# Nanobody substitutions against a scabies mite MSS4-like protein

The target is the guanine nucleotide exchange factor MSS4-like protein of *Sarcoptes scabiei*.

Target sequence: MAEPEEICEDPPLKFEVNDAGKNAINVYCKIPGCKSLVFLADCALLEQYERVLPIDKTETLVKRFWRIDNMYQFENVSFTQEADTKDGKIKYLACCDCEYGPIGFQDLDTKICYVACDRVCYADCSSR

Starting nanobody, numbered sequentially along the chain: QVQLVESGGGLVQPGGSLRLSCAASGSDLSINDTGWYRQAPGKQRELVAHIFSFGDTDYADSVKGRFTISRDNAKNTVYLQMNSLKPEDTAVYYCNENKPKSPGRYVIRKDGGDSWGQGTQVTVSS

In silico complex, binder last:
């Protein structure tokens, strides 16, 4: 009975990836009224695995990430200072316009960036 | 008001080295993020290297291990040391100051921040 189209906003998988497994549409800041474009369509691979992402001094399990191998593929993003975590050294990611975050992290060993699928918006949110 | 002046470009053979300088007046590069960008003919400008206000650095994959960005606070100058140069490094190199909204953060904005230099040409001829 549970349909695979579950969680259309809580990481909806089906309509947000293209044939290459990348985001099918542009990705924006989640904050209503913020127009910050984080990355364009066809930029990030969907990675489905469970990874702890600290937020508000609480470790939170995140199940899906947009993977970006080259930080220069971002249109707009902000980095925090380096943080030591149990999984290695990282830099947290945030919106560069409104500072909402963390929306993800960059692994400092690989330089690969991961954006939590449930911490971004999948449509132009200018009308929200 | 803010002026950024790039220098140090030139013609160099593949495998050679150049050191670019970005001297600033009207702004303090020790407290703002600075990036080197490049634009090859017919291509869009791209970020090459970034030095954050905290001193951390980051690089485009295409130059990692070959280029080093650094800052001399006494001279208010940011440098780009370019080693093992390749023909695909041929471009006009621009210095850009990028100011984050909050202290202690730094940003990537694809088009760069408000302040740009005039650029310096680097040509790597095989």
């Amino acid at each position: 009975m549970a349909e695979p189209e579950e969680i259309c906003e809580d990481p909806p998988l089906k309509f947000e990836v293209n044939d290459a497994g990348k985001n099918a549409i542009n990705v924006y800041c989640k904050i209503p009224g913020c127009k910050s474009l984080v990355f364009l369509a066809d930029c990030a691979l969907l990675e489905q695995y469970e990874r702890v992402l600290p937020i508000d001094k609480t470790e939170t399990l995140v199940k899906r990430f947009w993977r970006i191998d080259n930080m220069y593929q971002f249109e707009n993003v902000s980095f925090t200072q380096e943080a030591d975590t149990k999984d290695g050294k990282i830099k947290y990611l945030a919106c560069c316009d409104c500072e909402y975050g963390p929306i993800g992290f960059q692994d400092l060993d690989t330089k690969i960036c991961y954006v939590a699928c449930d911490r971004v918006c999948y449509a132009d949110c200018s009308s929200r | 008001q803010v002026q950024l002046v790039e220098s140090g470009g030139g013609l160099v053979q593949p495998g050679g080295s150049l050191r670019l300088s970005c001297a600033a007046s009207g702004s303090d590069l020790s407290i703002n993020d600075t990036g080197w960008y490049r634009q090859a003919p017919g291509k869009q400008r791209e970020l090459v290297a970034h030095i954050f206000s905290f001193g951390d650095t980051d690089y485009a994959d295409s130059v990692k291990g070959r280029f080093t960005i650094s800052r001399d606070n006494a001279k208010n100058t940011v440098y780009l040391q370019m080693n093992s140069l390749k023909p695909e490094d041929t471009a006009v190199y621009y210095c850009n100051e990028n100011k984050p909204k909050s202290p202690g953060r730094y940003v990537i904005r694809k088009d760069g921040g408000d302040s740009w230099g005039q650029g310096t040409q680097v040509t790597v001829s095989s």

All structures and outcomes here are computed, reflecting how a prediction model scores the interface, and none has been confirmed by experiment.

## 1. Position 109

What does histidine in place of the nanobody's Arg109 do?

The candidate is inferior by the score to the starting design. This CDR3 arginine forms a salt bridge with target Asp97, rests against Cys96 and hydrogen-bonds to its backbone. Histidine, shorter and mostly neutral, probably cannot do the same, though its pose is too uncertain to tell.

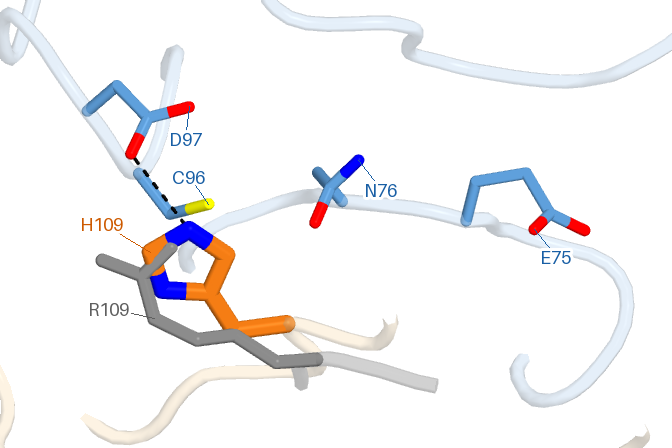
Histidine (orange) in place of Arg109 (gray), with target residues including Cys96 and Asp97 in blue. These views use one predicted model apiece and draw its polar contacts as dashes; some don't hold up in repeat predictions, and the text doesn't count them.

## 2. Position 105

How does lysine in place of binder Arg105 fare?

By the score, it is inferior. Arginine lies against target Thr80 and Glu99, while the lysine candidate cannot be placed reliably. Positive charge alone appears insufficient, and arginine's broad, flat end may matter.

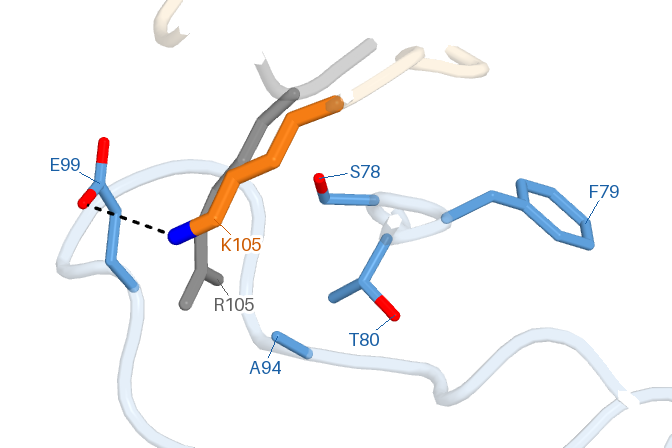
Lysine in place of Arg105, with target Thr80, Ala94 and Glu99.

## 3. Position 102

What follows from glycine in place of binder Ser102?

This substitution is inferior by the score. Serine hydrogen-bonds to target Glu99 through both backbone and side chain. No dependable pose emerges for glycine, but losing the hydroxyl and loosening the loop are plausible causes.

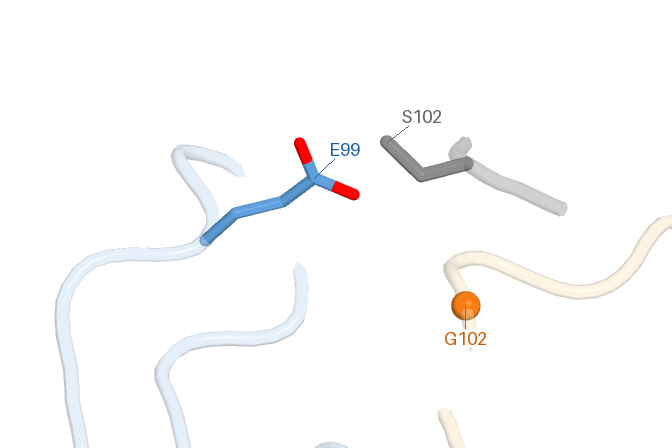
Glycine in place of Ser102, laid onto the earlier pose, with target Glu99.

## 4. Position 106

How does phenylalanine in place of binder Tyr106 compare?

The score rates it inferior. Tyrosine makes backbone hydrogen bonds with target Ser78 and Phe79, touches Phe79 and Lys91, and hydrogen-bonds to Lys91. The missing hydroxyl may cost that last bond, although the new geometry is uncertain.

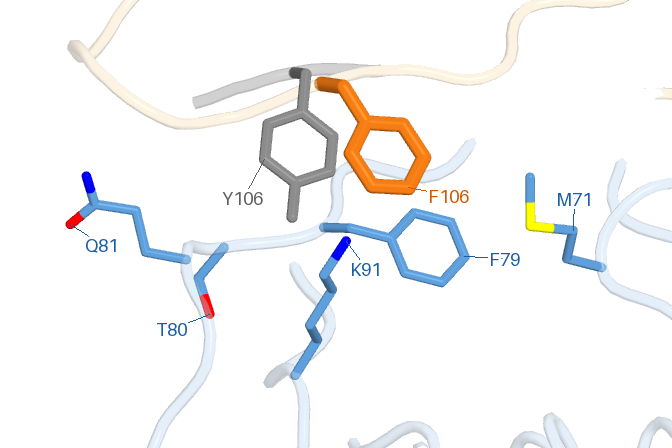
Phenylalanine in place of Tyr106, with target Phe79, Gln81 and Lys91.

## 5. Position 101

What happens with tyrosine in place of binder Lys101?

The result is inferior by the score. Lysine sits against target Asp97 and Glu99 and hydrogen-bonds to the Asp97 backbone. The model cannot settle the new complex, but a flexible, positive side chain probably suits this acidic patch better than a neutral ring.

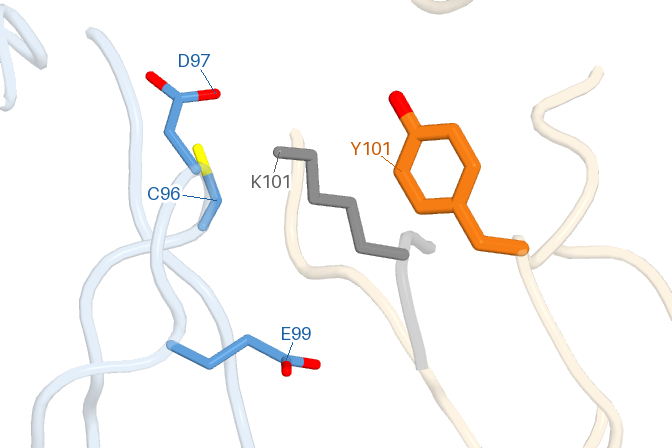
Tyrosine in place of Lys101, laid onto the earlier pose, with target Asp97 and Glu99.

## 6. Position 107

Where does histidine in place of binder Val107 rank?

It is inferior by the score, so the starting design remains the current lead. Valine nestles against target Ser78 and Cys96. A larger, polar ring may fit poorly there, though no reliable pose confirms it.

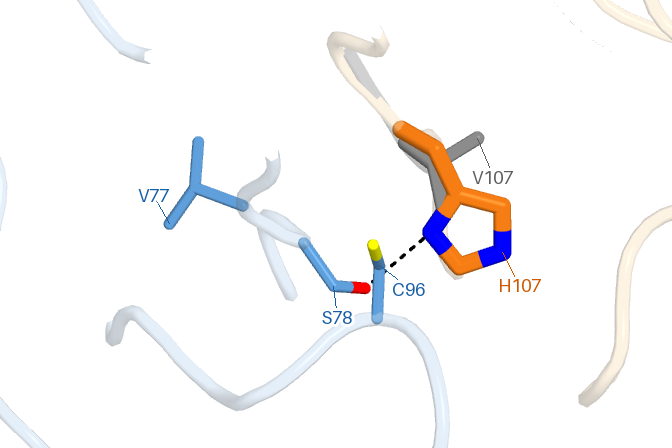
Histidine in place of Val107, with target Val77, Ser78 and Cys96.

## 7. Position 108

What comes of leucine in place of binder Ile108?

The candidate is far superior by the score and becomes the current lead. Leucine keeps the packing and backbone hydrogen bond with target Val77 but gives up isoleucine's contacts with Met71 and Phe79. Binder Phe52 now reaches target Phe79, binder Asp56 forms a salt bridge with target Lys111, and binder Tyr106 shifts its packing from target Lys91 to Gln81. Moving the side chain's branch away from the backbone may let the surrounding interface settle.

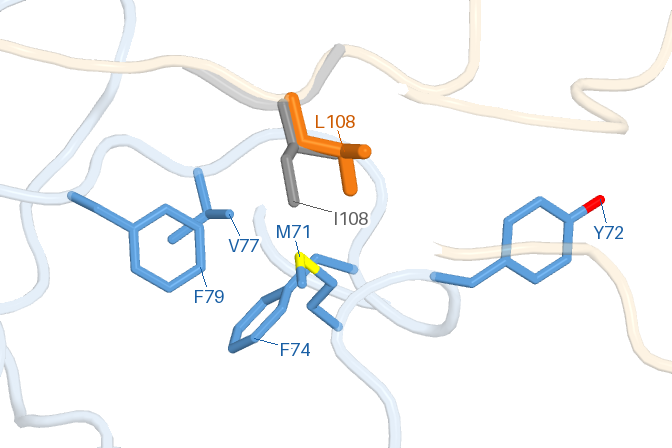
Leucine in place of Ile108, with target Met71, Val77 and Phe79.

## 8. Position 110

What is the effect of serine in place of binder Lys110?

It is far inferior to the current lead by the score. Lysine lies along target Tyr72 and Glu75, hydrogen-bonds with their backbones and forms a salt bridge with Glu75. Serine yields no trustworthy pose, and presumably lacks the reach and charge needed here.

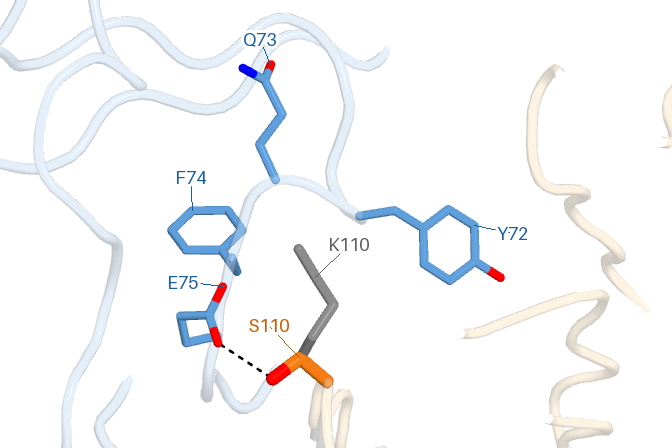
Serine in place of Lys110, with target Tyr72 and Glu75.

## 9. Position 102

How does aspartate in place of binder Ser102 perform?

By the score, this candidate is inferior. The backbone hydrogen bond to target Glu99 survives, but serine's side-chain bond gives way to a contact between negative charges, which likely repel. The salt bridge from binder Asp56 also disappears, as does some packing against target Tyr72 and Ser78.

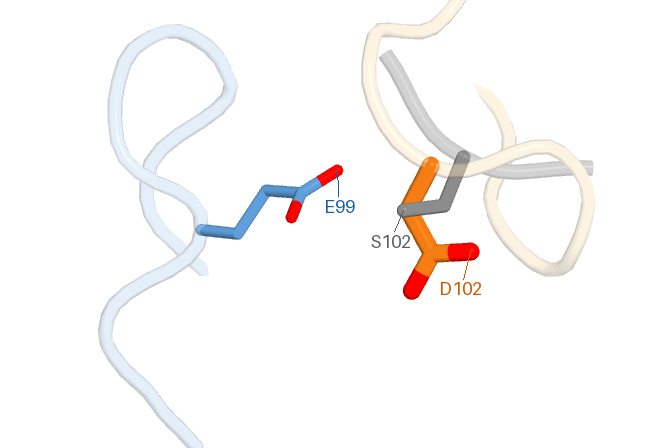
Aspartate in place of Ser102, with target Glu99.

## 10. Position 56

What does serine in place of binder Asp56 do?

The score is about level, and the current lead keeps aspartate. The salt bridge to target Lys111 is lost, and serine finds no lasting contact, which suggests that this bridge contributes little.

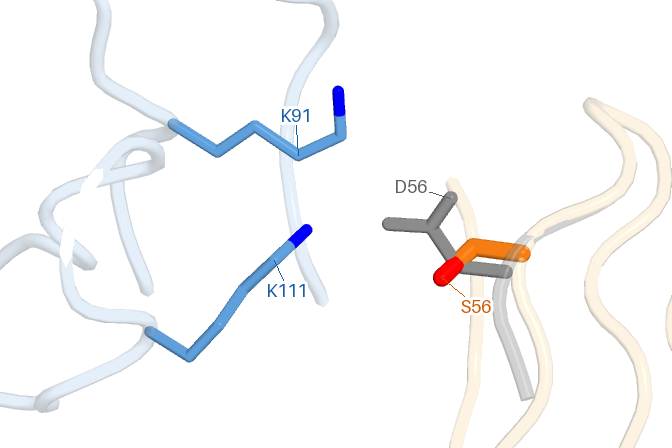
Serine in place of Asp56, with target Lys91 and Lys111.

## 11. Position 108

How does tryptophan in place of binder Leu108 fare?

Superior by the score, it becomes the current lead. Tryptophan preserves leucine's contacts with target Val77, adds packing against Tyr72 and Phe74, and hydrogen-bonds to the Phe74 backbone. Around target Tyr72, binder Phe52 and Thr57 gain contacts while Leu47 and Ala60 lose their packing. The large ring and its hydrogen-bond donor probably explain the gain.

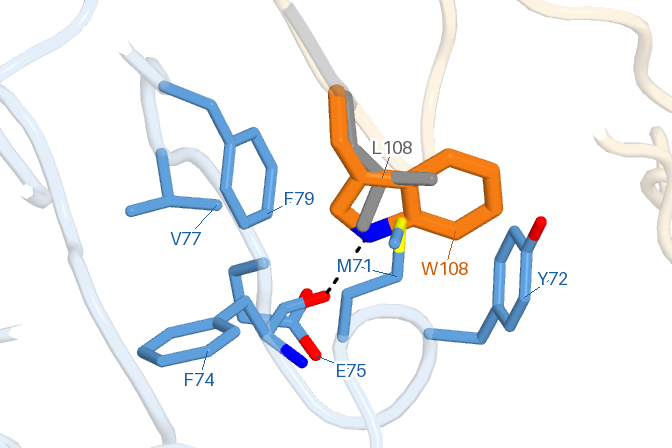
Tryptophan in place of Leu108, with target Tyr72, Phe74 and Val77.

## 12. Position 58

What happens with phenylalanine in place of binder Asp58?

This CDR2 substitution is superior by the score and joins Trp108 in the current lead. Both side chains touch target Tyr72, but an aromatic ring is probably a better partner for it than a carboxylate. Binder Val107 also regains contact with target Ser78.

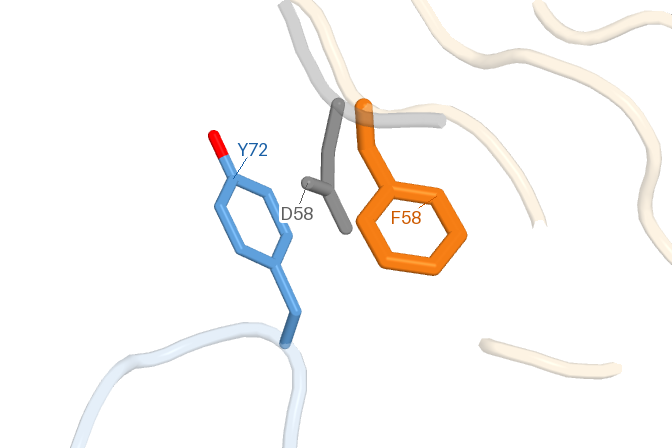
Phenylalanine in place of Asp58, with target Tyr72.

## 13. Position 105

Where does tryptophan in place of binder Arg105 rank?

It is roughly equal by the score, so arginine stays. Tryptophan retains the contact with target Thr80 and adds Ala94, while binder Lys101 gains a hydrogen bond to the target's Asp97 backbone. Binder Tyr106 and Val107 lose their hold on target Ser78, which may offset those gains.

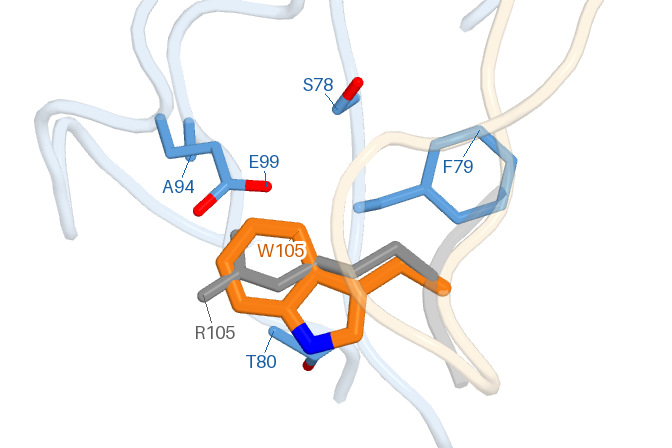
Tryptophan in place of Arg105, with target Ser78, Thr80 and Ala94.

## 14. Position 106

What comes of leucine in place of binder Tyr106?

The score marks it inferior. Backbone hydrogen bonds with target Ser78 and Phe79 persist, but leucine packs only against Phe79, whereas tyrosine also covers Thr80 and Gln81. Binder Phe52 and Phe54 lose target Phe79, although binder Arg105 gains target Glu99. Tyrosine's ring may help hold the aromatic cluster together.

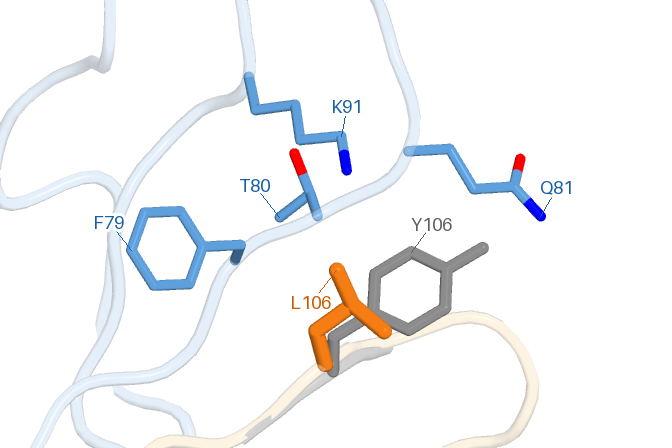
Leucine in place of Tyr106, with target Phe79, Thr80 and Gln81.

## 15. Position 108

How does isoleucine in place of binder Trp108 compare?

It is far inferior by the score. Isoleucine still holds target Val77 but trades Tyr72 and Phe74, including the hydrogen bond, for Met71 and Phe79. Binder Phe52 and Phe54 lose target Phe79, suggesting that isoleucine hinders their approach.

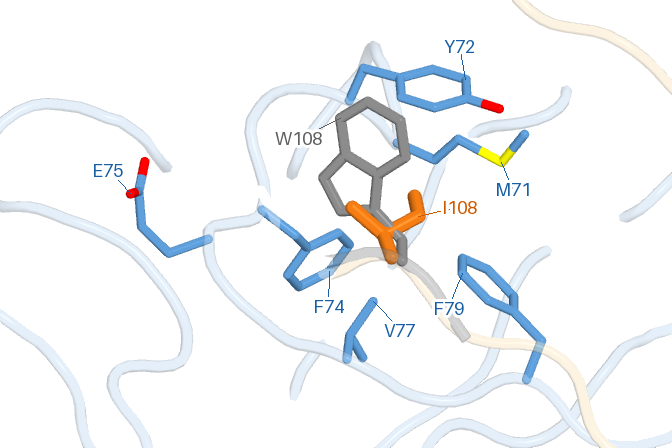
Isoleucine in place of Trp108, with target Met71, Phe74, Val77 and Phe79.

## 16. Position 108

What follows from valine in place of binder Trp108?

By the score, the candidate is far inferior, and tryptophan stays. Valine keeps target Tyr72 and Val77 and adds Met71, but loses Phe74. Binder Leu47 and His50 gain contacts with target Tyr72, yet binder Phe52 and Phe54 lose target Phe79, and binder Tyr106 loses target Thr80. Like isoleucine, valine branches next to the backbone, a shape that seems to suit this site poorly.

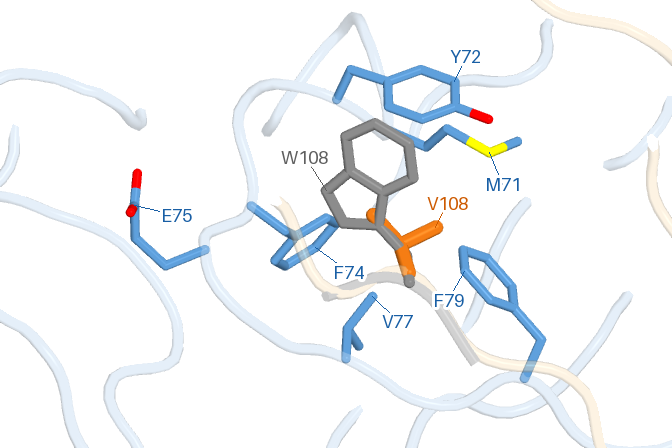
Valine in place of Trp108, with target Met71, Tyr72, Phe74 and Val77.

## What the predictions favor

The best design carries phenylalanine in place of Asp58 and tryptophan in place of Ile108. It is far superior to the start by the score, and its interface is predicted with confidence.

Final sequence: QVQLVESGGGLVQPGGSLRLSCAASGSDLSINDTGWYRQAPGKQRELVAHIFSFGDTFYADSVKGRFTISRDNAKNTVYLQMNSLKPEDTAVYYCNENKPKSPGRYVWRKDGGDSWGQGTQVTVSS

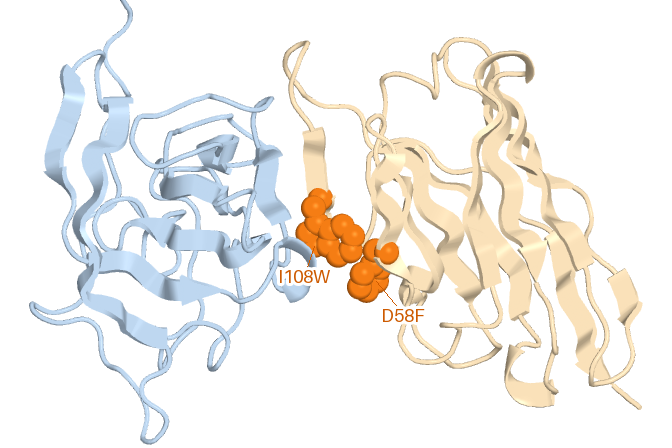
The whole final complex, with the target pale blue, the binder pale orange, and the changed side chains Phe58 and Trp108 as orange spheres.

The predictions favor a CDR3 whose backbone pairs with target Glu75, Val77 and Phe79, supported by aromatic side chains. Binder position 108 does best with tryptophan, followed by leucine. Position 106 prefers tyrosine to phenylalanine or leucine. In CDR2, Phe58 meets target Tyr72, while binder Phe52 and Phe54, never substituted here, contact target Phe79.

Near the target's acidic residues, the predictions favor long, positive side chains at binder positions 101, 109 and 110, and serine's small hydroxyl at 102. Compact valine suits 107. There is some freedom at 56, which tolerates serine, and at 105, which accepts the flat groups of arginine or tryptophan.

The binder substitutions predicted to be worth avoiding are isoleucine or valine at 108, glycine or aspartate at 102, lysine at 105, histidine at 107, and those that remove the positive charges facing target Glu75, Asp97 and Glu99.